User: The target is ATP synthase subunit delta from unclassified Gammaproteobacteria.

Target sequence: MAQATAARPYAKAAFSIAQKTNQLREWARFLETARDLIQIRSVQEAIKNPMIPKVQKLDLLIDLLGEMSEPQKNFLMLLALYRRLFLFSDIAPIFDAYYREAKQIAAVLAVSAYPLSVEQEAQLKNALQRKLDKKIELSLRVDASILGGVILTVGDRVLDGSLKRRLMELHQQLRGK

Starting minibinder: MSEFLKAMAKLMRELAKSSDASDAERFEKILEEFEEKYPNNPDAKKFVKIFKRRIKALKEASS

Backbone model:
Amino acid sequence: MAQATAARPYAKAAFSIAQKTNQLREWARFLETARDLIQIRSVQEAIKNPMIPKVQKLDLLIDLLGEMSEPQKNFLMLLALYRRLFLFSDIAPIFDAYYREAKQIAAVLAVSAYPLSVEQEAQLKNALQRKLDKKIELSLRVDASILGGVILTVGDRVLDGSLKRRLMELHQQLRGK
Amino acid sequence: MSEFLKAMAKLMRELAKSSDASDAERFEKILEEFEEKYPNNPDAKKFVKIFKRRIKALKEASS
Repeated sequence: MAQATAARPYAKAAFSIAQKTNQLREWARFLETARDLIQIRSVQEAIKNPMIPKVQKLDLLIDLLGEMSEPQKNFLMLLALYRRLFLFSDIAPIFDAYYREAKQIAAVLAVSAYPLSVEQEAQLKNALQRKLDKKIELSLRVDASILGGVILTVGDRVLDGSLKRRLMELHQQLRGK
Repeated sequence: MSEFLKAMAKLMRELAKSSDASDAERFEKILEEFEEKYPNNPDAKKFVKIFKRRIKALKEASS
């Protein structure tokens, strides 16, 4: 998306600062809160209202965001200066993607014809962790239209056939049939 | 600036002044009173999510 493309330089800058200062978690919380705040209609209206002084708008956002480090405050002020406060909607998820990569976490989407039990989910996650040698954030989706087994997607790519086959074999064993 | 938005800002300022987990129960009660004041406000639902997350962080930082 064009808006997401504009947000990437800001997300990368925030990530660089957070990584250098060892404050990745704090920055993730800051950006998540900022994204949530700008989705509130009353906040959007205040930001857009020309009758509200710029200093008062910034003070409002500082109050609503709460505790901030000096670099986080500077980041907010930079977005306000360039009239790009609404980019927080895209900055936050892009930062989270960088954050997961830095923690060696693989995001995996598993699509199956039937819901997995909690035990099946845990066993799939453990198998993926062993195969990929990373921590796994597993997302599950049920799609009755698939012809069977489990389709695994890591990022934008479908896992190769050997991994896919092995995990499908494990999944079938867990169903006891 | 709306009264709802002023109420949000006031609550966040009070929470920001606290670094003690013992205040968490007080803020949970304040949040309940806020929810009762704005029961059908979609903005209030979004704010409640944010405020609860901050209360949880306060508990974790103090323990």

Reply: All structures and outcomes here are computed, with each effect judged by how a prediction model scores the interface and nothing measured in a lab.

User: What does F4L do? In helix 1 of the binder, F4 rests against the target's S42.

Reply: The variant ranks higher and becomes the reference. L4 only grazes S42, so added contact does not explain the gain. A smaller side chain may simply let this end of the helix settle more easily.

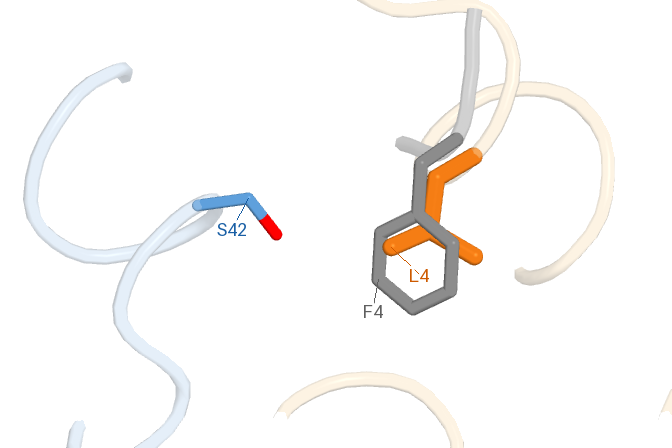
F4L beside the target's S42, with the old side chain gray, the new one orange and target residues blue. The close-ups each come from a single predicted structure, whose polar contacts are dashed; the text goes by what most predictions agree on, which may be fewer bonds.

User: How about M8F, M12T, R13H and F47Y together? M8 and M12 lie against the target's L64, R13 forms a salt bridge with its D63, and F47, in helix 3, brushes its I40.

Reply: The modelled interface deteriorates. F8 and T12 still reach L64, H13 hydrogen-bonds to D63, and Y47 meets L37 and I40. Flexible methionines may fit this hydrophobic patch better than a rigid ring and a short polar group, but no single replacement can be blamed.

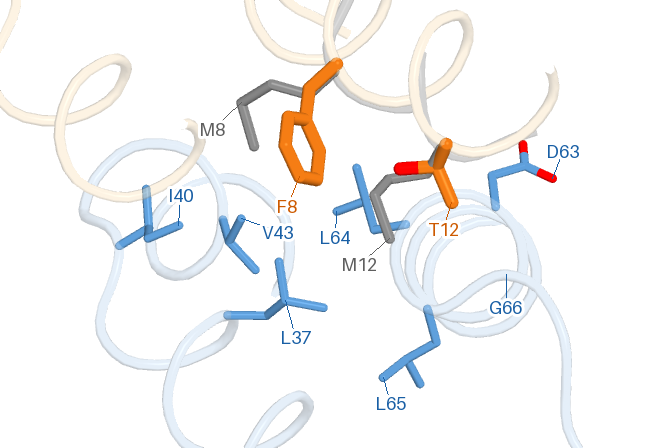
M12T and M8F amid the target's L37, I40, V43 and D63 to G66.

User: And R13K alone, at the salt bridge to the target's D63?

Reply: It scores level with the reference, which stays. K13 touches D63 without the salt bridge, suggesting that the charge pairing contributes little.

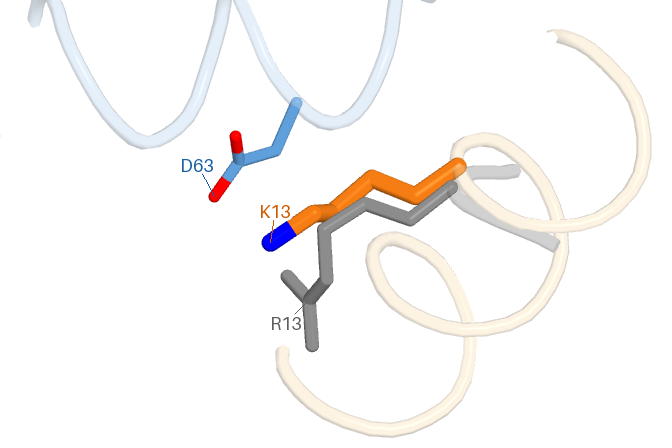
R13K next to the target's D63.

User: A9 in helix 1 lightly touches the target's D63 and L64. What happens with A9F?

Reply: The modelled interaction gets much weaker. F9 presses against D63, while the binder's M1 loses the target's Q56 and L60, and its L5 loses V43. The ring probably finds too little room and levers the start of the helix away.

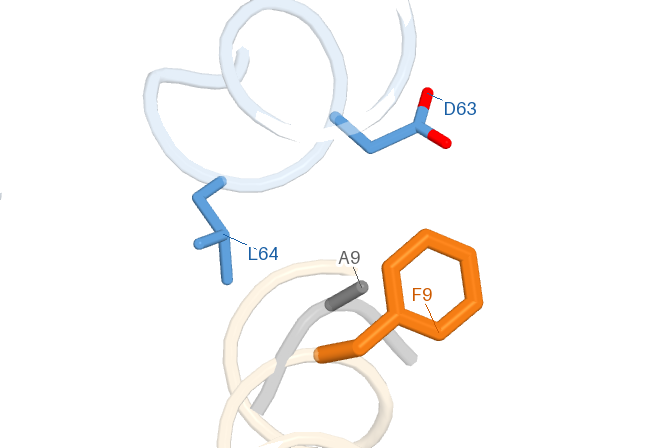
A9F with the target's D63 and L64.

User: What about A57N, in helix 3, where the alanine has no consistent partner on the target?

Reply: The ranking is essentially unchanged. N57 reaches the target's R29, but that contact alone seems to offer little, and the replacement is not kept.

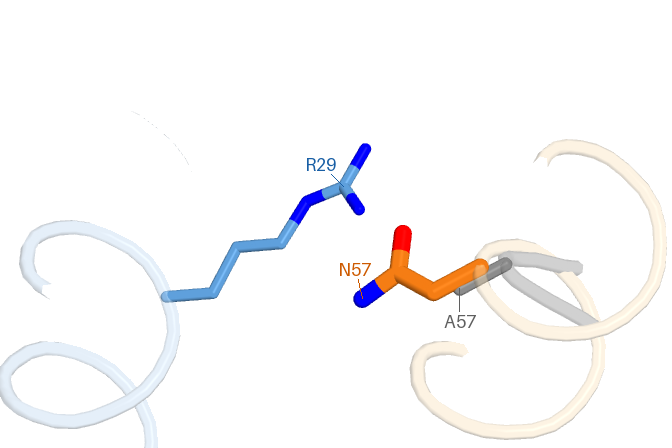
A57N near the target's R29.

User: A16 in helix 1 skims the target's loop at G66 and E67. How does A16R fare?

Reply: It neither gains nor loses by the score. R16 lies along both residues and hydrogen-bonds to the backbone of the target's D63. At this probably exposed edge, the new contacts may only offset the cost of fixing a long side chain in place.

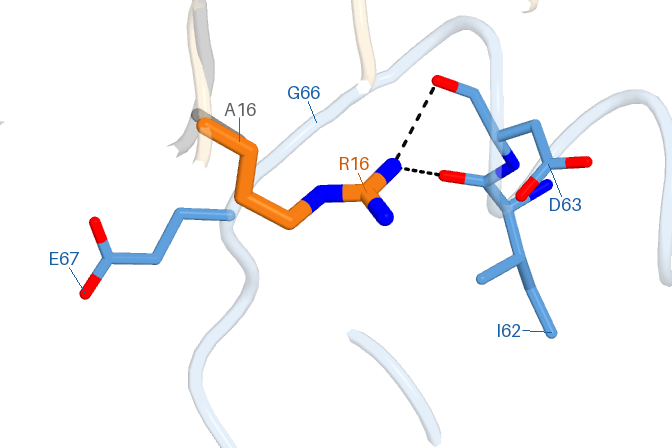
A16R alongside the target's I62, D63, G66 and E67.

User: What does D43G do? In helix 3, D43 sits against the target's I40 and R41, hydrogen-bonding to the backbone of R41 and S42 and to the S42 side chain.

Reply: This variant scores below the reference. G43 retains just a faint contact with I40, and the binder's K46 trades its backbone hydrogen bond at the target's Q39 for other contacts with Q39 and D36. The carboxylate likely anchors this stretch of the target, which glycine cannot do.

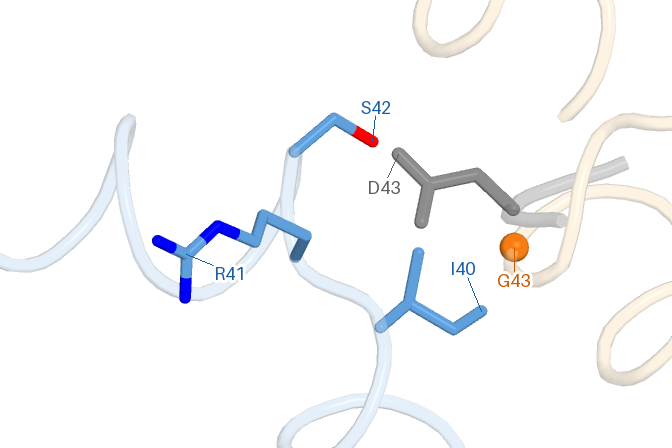
D43G facing the target's I40, R41 and S42.

User: R13E reverses the charge of the residue paired with the target's D63. What follows?

Reply: The modelled interface holds about even, so the reference stands. E13 makes no lasting contact, while the binder's F47 settles against the target's L37 and I40. As with lysine, the salt bridge appears dispensable.

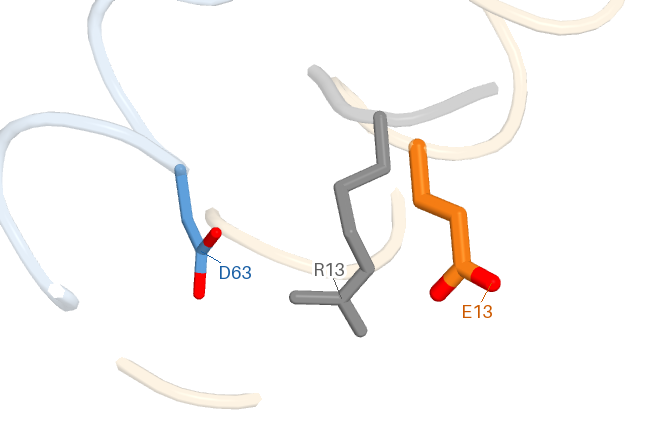
R13E and the target's D63.

User: Take M8L, A16F, I50V and E60R together. M8 contacts the target's L64 and A16 skims G66 and E67; in helix 3, I50 covers the target's D36 and L37, while E60 has no regular partner.

Reply: The combination is inferior by the score. L8 keeps L64, F16 meets L65 and G66, V50 holds D36 but loses L37, and R60 finds nothing. The binder's F47 gains hydrophobic contacts, but its D43 and K46 lose backbone hydrogen bonds to the target's R41 and Q39. Helix 3 may have shifted, though the responsible replacement is unclear.

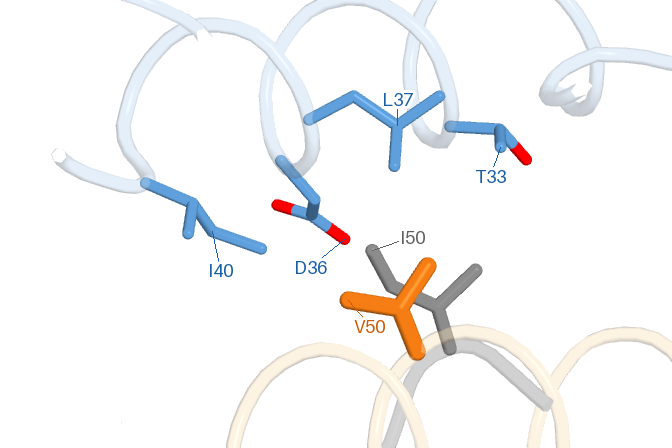
I50V among the target's T33, D36, L37 and I40.

User: What of A57Y, at the alanine that makes no stable contact with the target?

Reply: The modelled interaction gets stronger, and this variant is the new reference. Y57 lies against the target's R29 and hydrogen-bonds to its E32. Asparagine also reached R29 without benefit, so tyrosine's broad ring and longer reach are the likely advantages.

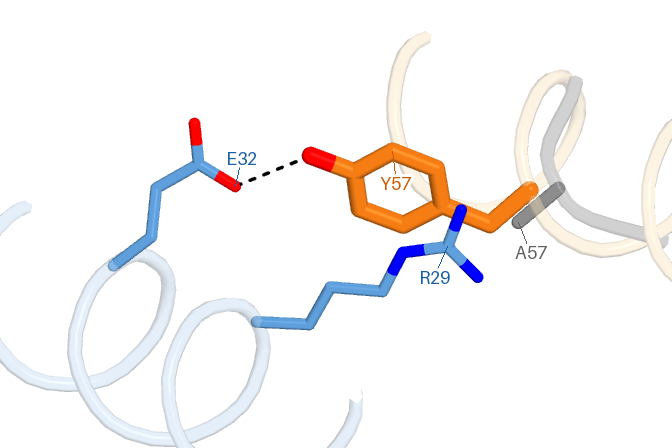
A57Y with the target's R29 and E32.

User: How do M1P, K10R, R13K and A16T do as a set? The N-terminal M1 touches the target's Q56 and L60, K10 in helix 1 touches none of it, R13 pairs with D63, and A16 now rests on G66 and E67.

Reply: They rank alongside the reference and are not carried forward. P1 and R10 have no firm contacts, K13 just brushes D63, and T16 keeps both loop partners. The contacts of M1 seem expendable, unless another replacement compensates.

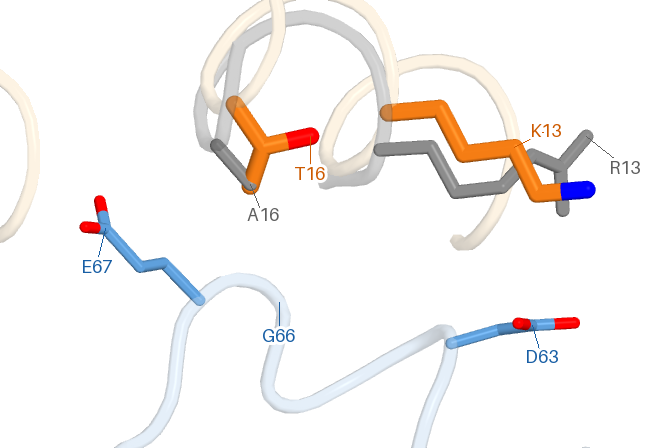
A16T and R13K near the target's D63, G66 and E67.

User: E28 is in helix 2 and does not engage the target. What does E28D do?

Reply: There is no real difference by the score. D28 also stays clear of the target, as suits a mild change outside the interface. Elsewhere, the binder's F47 gains the target's L37, while R13 loosens against D63 and A16 against G66.

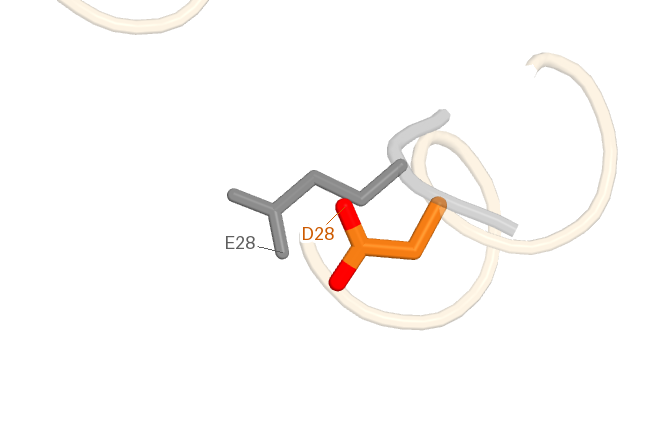
E28D, with no target residue close enough to draw.

User: Consider K6L, R13K, K52A and R54H. K6 in helix 1 and K52 in helix 3 lack target partners, R13 pairs with D63, and R54 in helix 3 hydrogen-bonds to the backbone of the target's L65.

Reply: The modelled interface improves, and all four replacements enter the reference. H54 sits against the target's T33 and hydrogen-bonds to it, and the binder's A9 closes in on L64. L6 and A52 remain off the interface, and K13 only grazes D63. The compact histidine plausibly suits T33, but its share cannot be separated from the others.

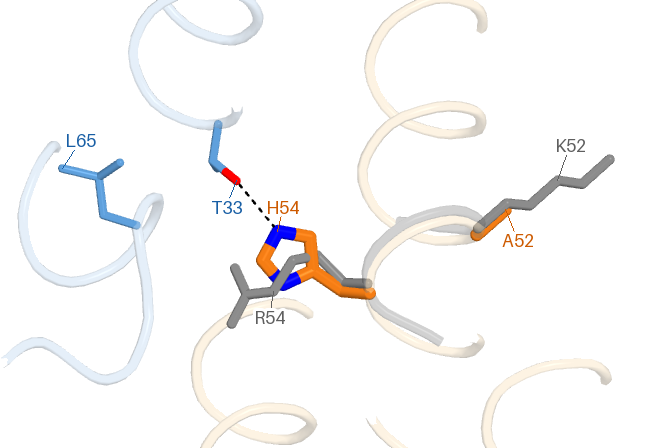
R54H and K52A, with the target's T33 and L65.

User: What about M1I, L5M, F47L and Y57H? On the target, M1 now touches I52, Q56 and L60, L5 nestles among S42, V43 and L60, F47 brushes I40, and Y57 lies against R29.

Reply: This variant ranks far lower. I1 drops I52, but M5 and H57 keep the same partners and L47 meets I40. The binder's M8 loses the target's I40 and its A16 loses G66 and E67, while H54 gains a backbone hydrogen bond to L65. Helix 1 may be seated differently, yet these modest shifts do not clearly explain so large a fall.

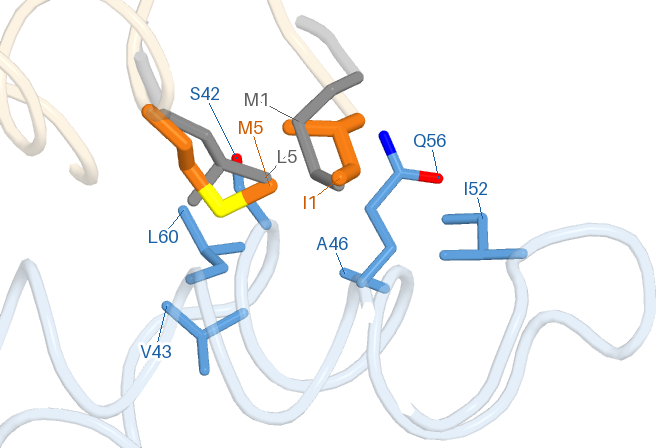
L5M and M1I amid the target's S42, V43, A46, I52, Q56 and L60.

User: And A16T by itself, where alanine rests on the target's G66 and E67?

Reply: It scores on a par with the reference and is not adopted. T16 keeps both contacts and adds a hydrogen bond to the E67 backbone, while the binder's A9 gains the target's D63. As with arginine, an extra bond here seems to count for little.

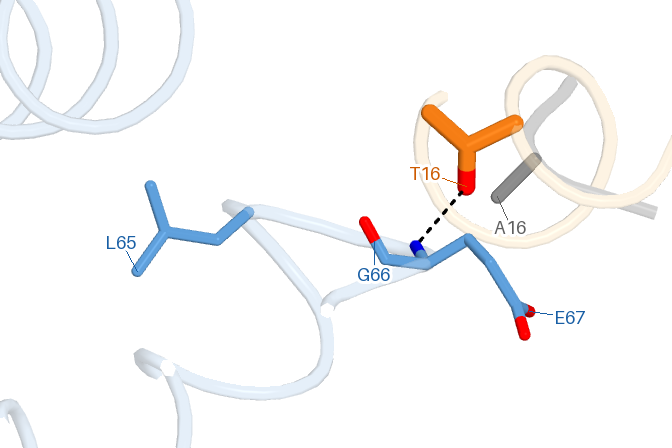
A16T beside the target's L65, G66 and E67.

User: F51, in helix 3, has no persistent contact with the target. How does F51L turn out?

Reply: The modelled interface deteriorates sharply. L51 makes no contact either, and the binder's F47 merely gains the target's L37, so the contacts do not account for it. F51 may fill the binder's core and hold its helices in position.

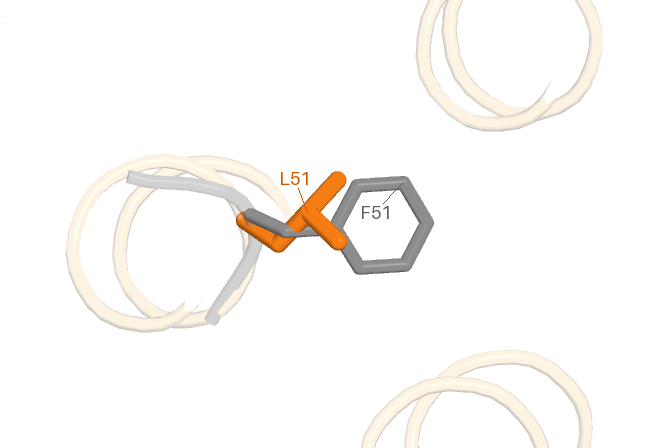
F51L, with no target residue near enough to show.

User: What does D43I do to the aspartate that touches the target's I40 and hydrogen-bonds with R41 and S42?

Reply: It scores far below the reference, and the model cannot place the binder reliably, so no new contacts can be read. Like glycine, isoleucine cannot supply the side-chain hydrogen bonds, and its branched bulk probably also crowds the polar backbone.

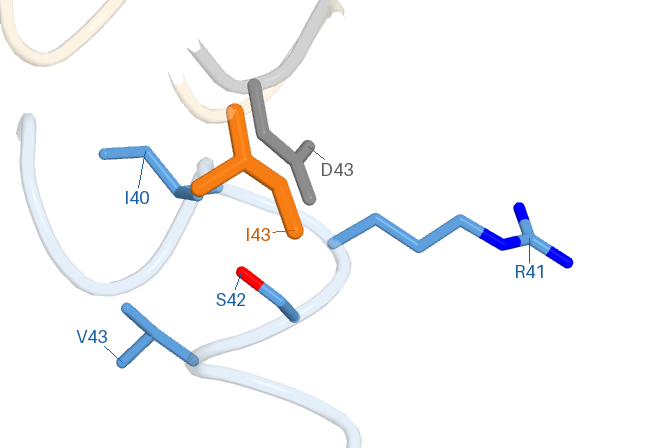
D43I laid onto the earlier design's pose, with the target's I40, R41, S42 and V43.

User: How about L5E, M12F, K13E and R53L? L5 sits among the target's S42, V43 and L60, M12 touches L64, K13 grazes D63, and R53 in helix 3 forms salt bridges with E32 and D36.

Reply: The variant is greatly inferior by the score, and its placement on the target is too uncertain to describe. Glutamate was tolerated at position 13 earlier, so suspicion falls on a charge in the hydrophobic site of L5, a bulky ring at 12, or the removal of the R53 charge. None is tested alone.

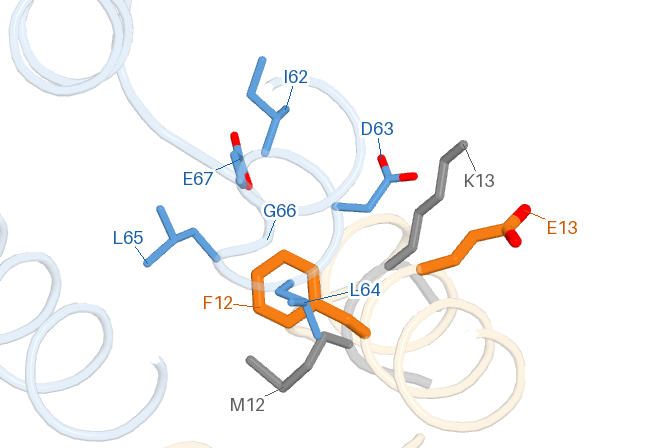
M12F and K13E laid onto the earlier design's pose, with the target's I62 to E67.

User: Which design is best overall, and what does this target want from a binder?

Reply: The best carries F4L, K6L, R13K, K52A, R54H and A57Y. It ranks far higher than the start, with a confidently predicted interface.

Final sequence: MSELLLAMAKLMKELAKSSDASDAERFEKILEEFEEKYPNNPDAKKFVKIFARHIKYLKEASS

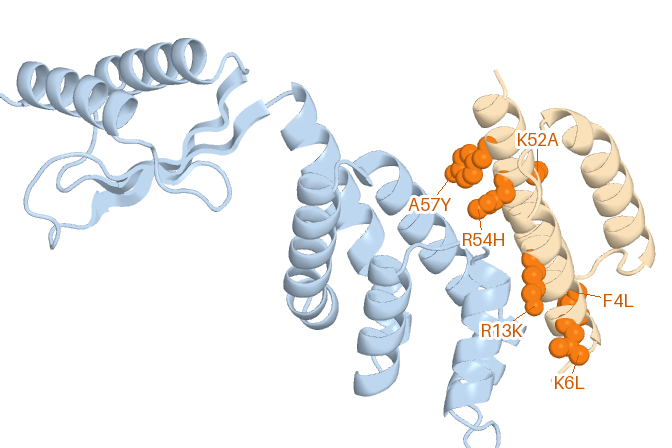
The whole final complex, with the target pale blue, the binder pale orange and side chains that differ from the start as orange spheres.

The predictions favor a hydrophobic face on helix 1, with the binder's L5, M8 and M12 covering the target's I40, V43, L60 and L64, though these residues were only changed in groups. Position 9 does better small, and leucine outranks phenylalanine at 4.

On helix 3, the clearest preference is for D43, hydrogen-bonding to the target's R41 and S42. The binder's K46 bonds to the Q39 backbone, I50 covers L37, R53 pairs with E32 and D36, and H54 bonds to T33. Tyrosine is favored at 57, against the target's R29, although its bond to E32 does not persist. The binder's E60 ends up paired with R25 and R29, a contact of untested value.

Positions 13 and 16 tolerate varied side chains with little to gain. The predictions argue against bulk at 9, giving up the aspartate at 43 and shrinking F51, and, less certainly, against a charge at 5 or a nonpolar residue at 53.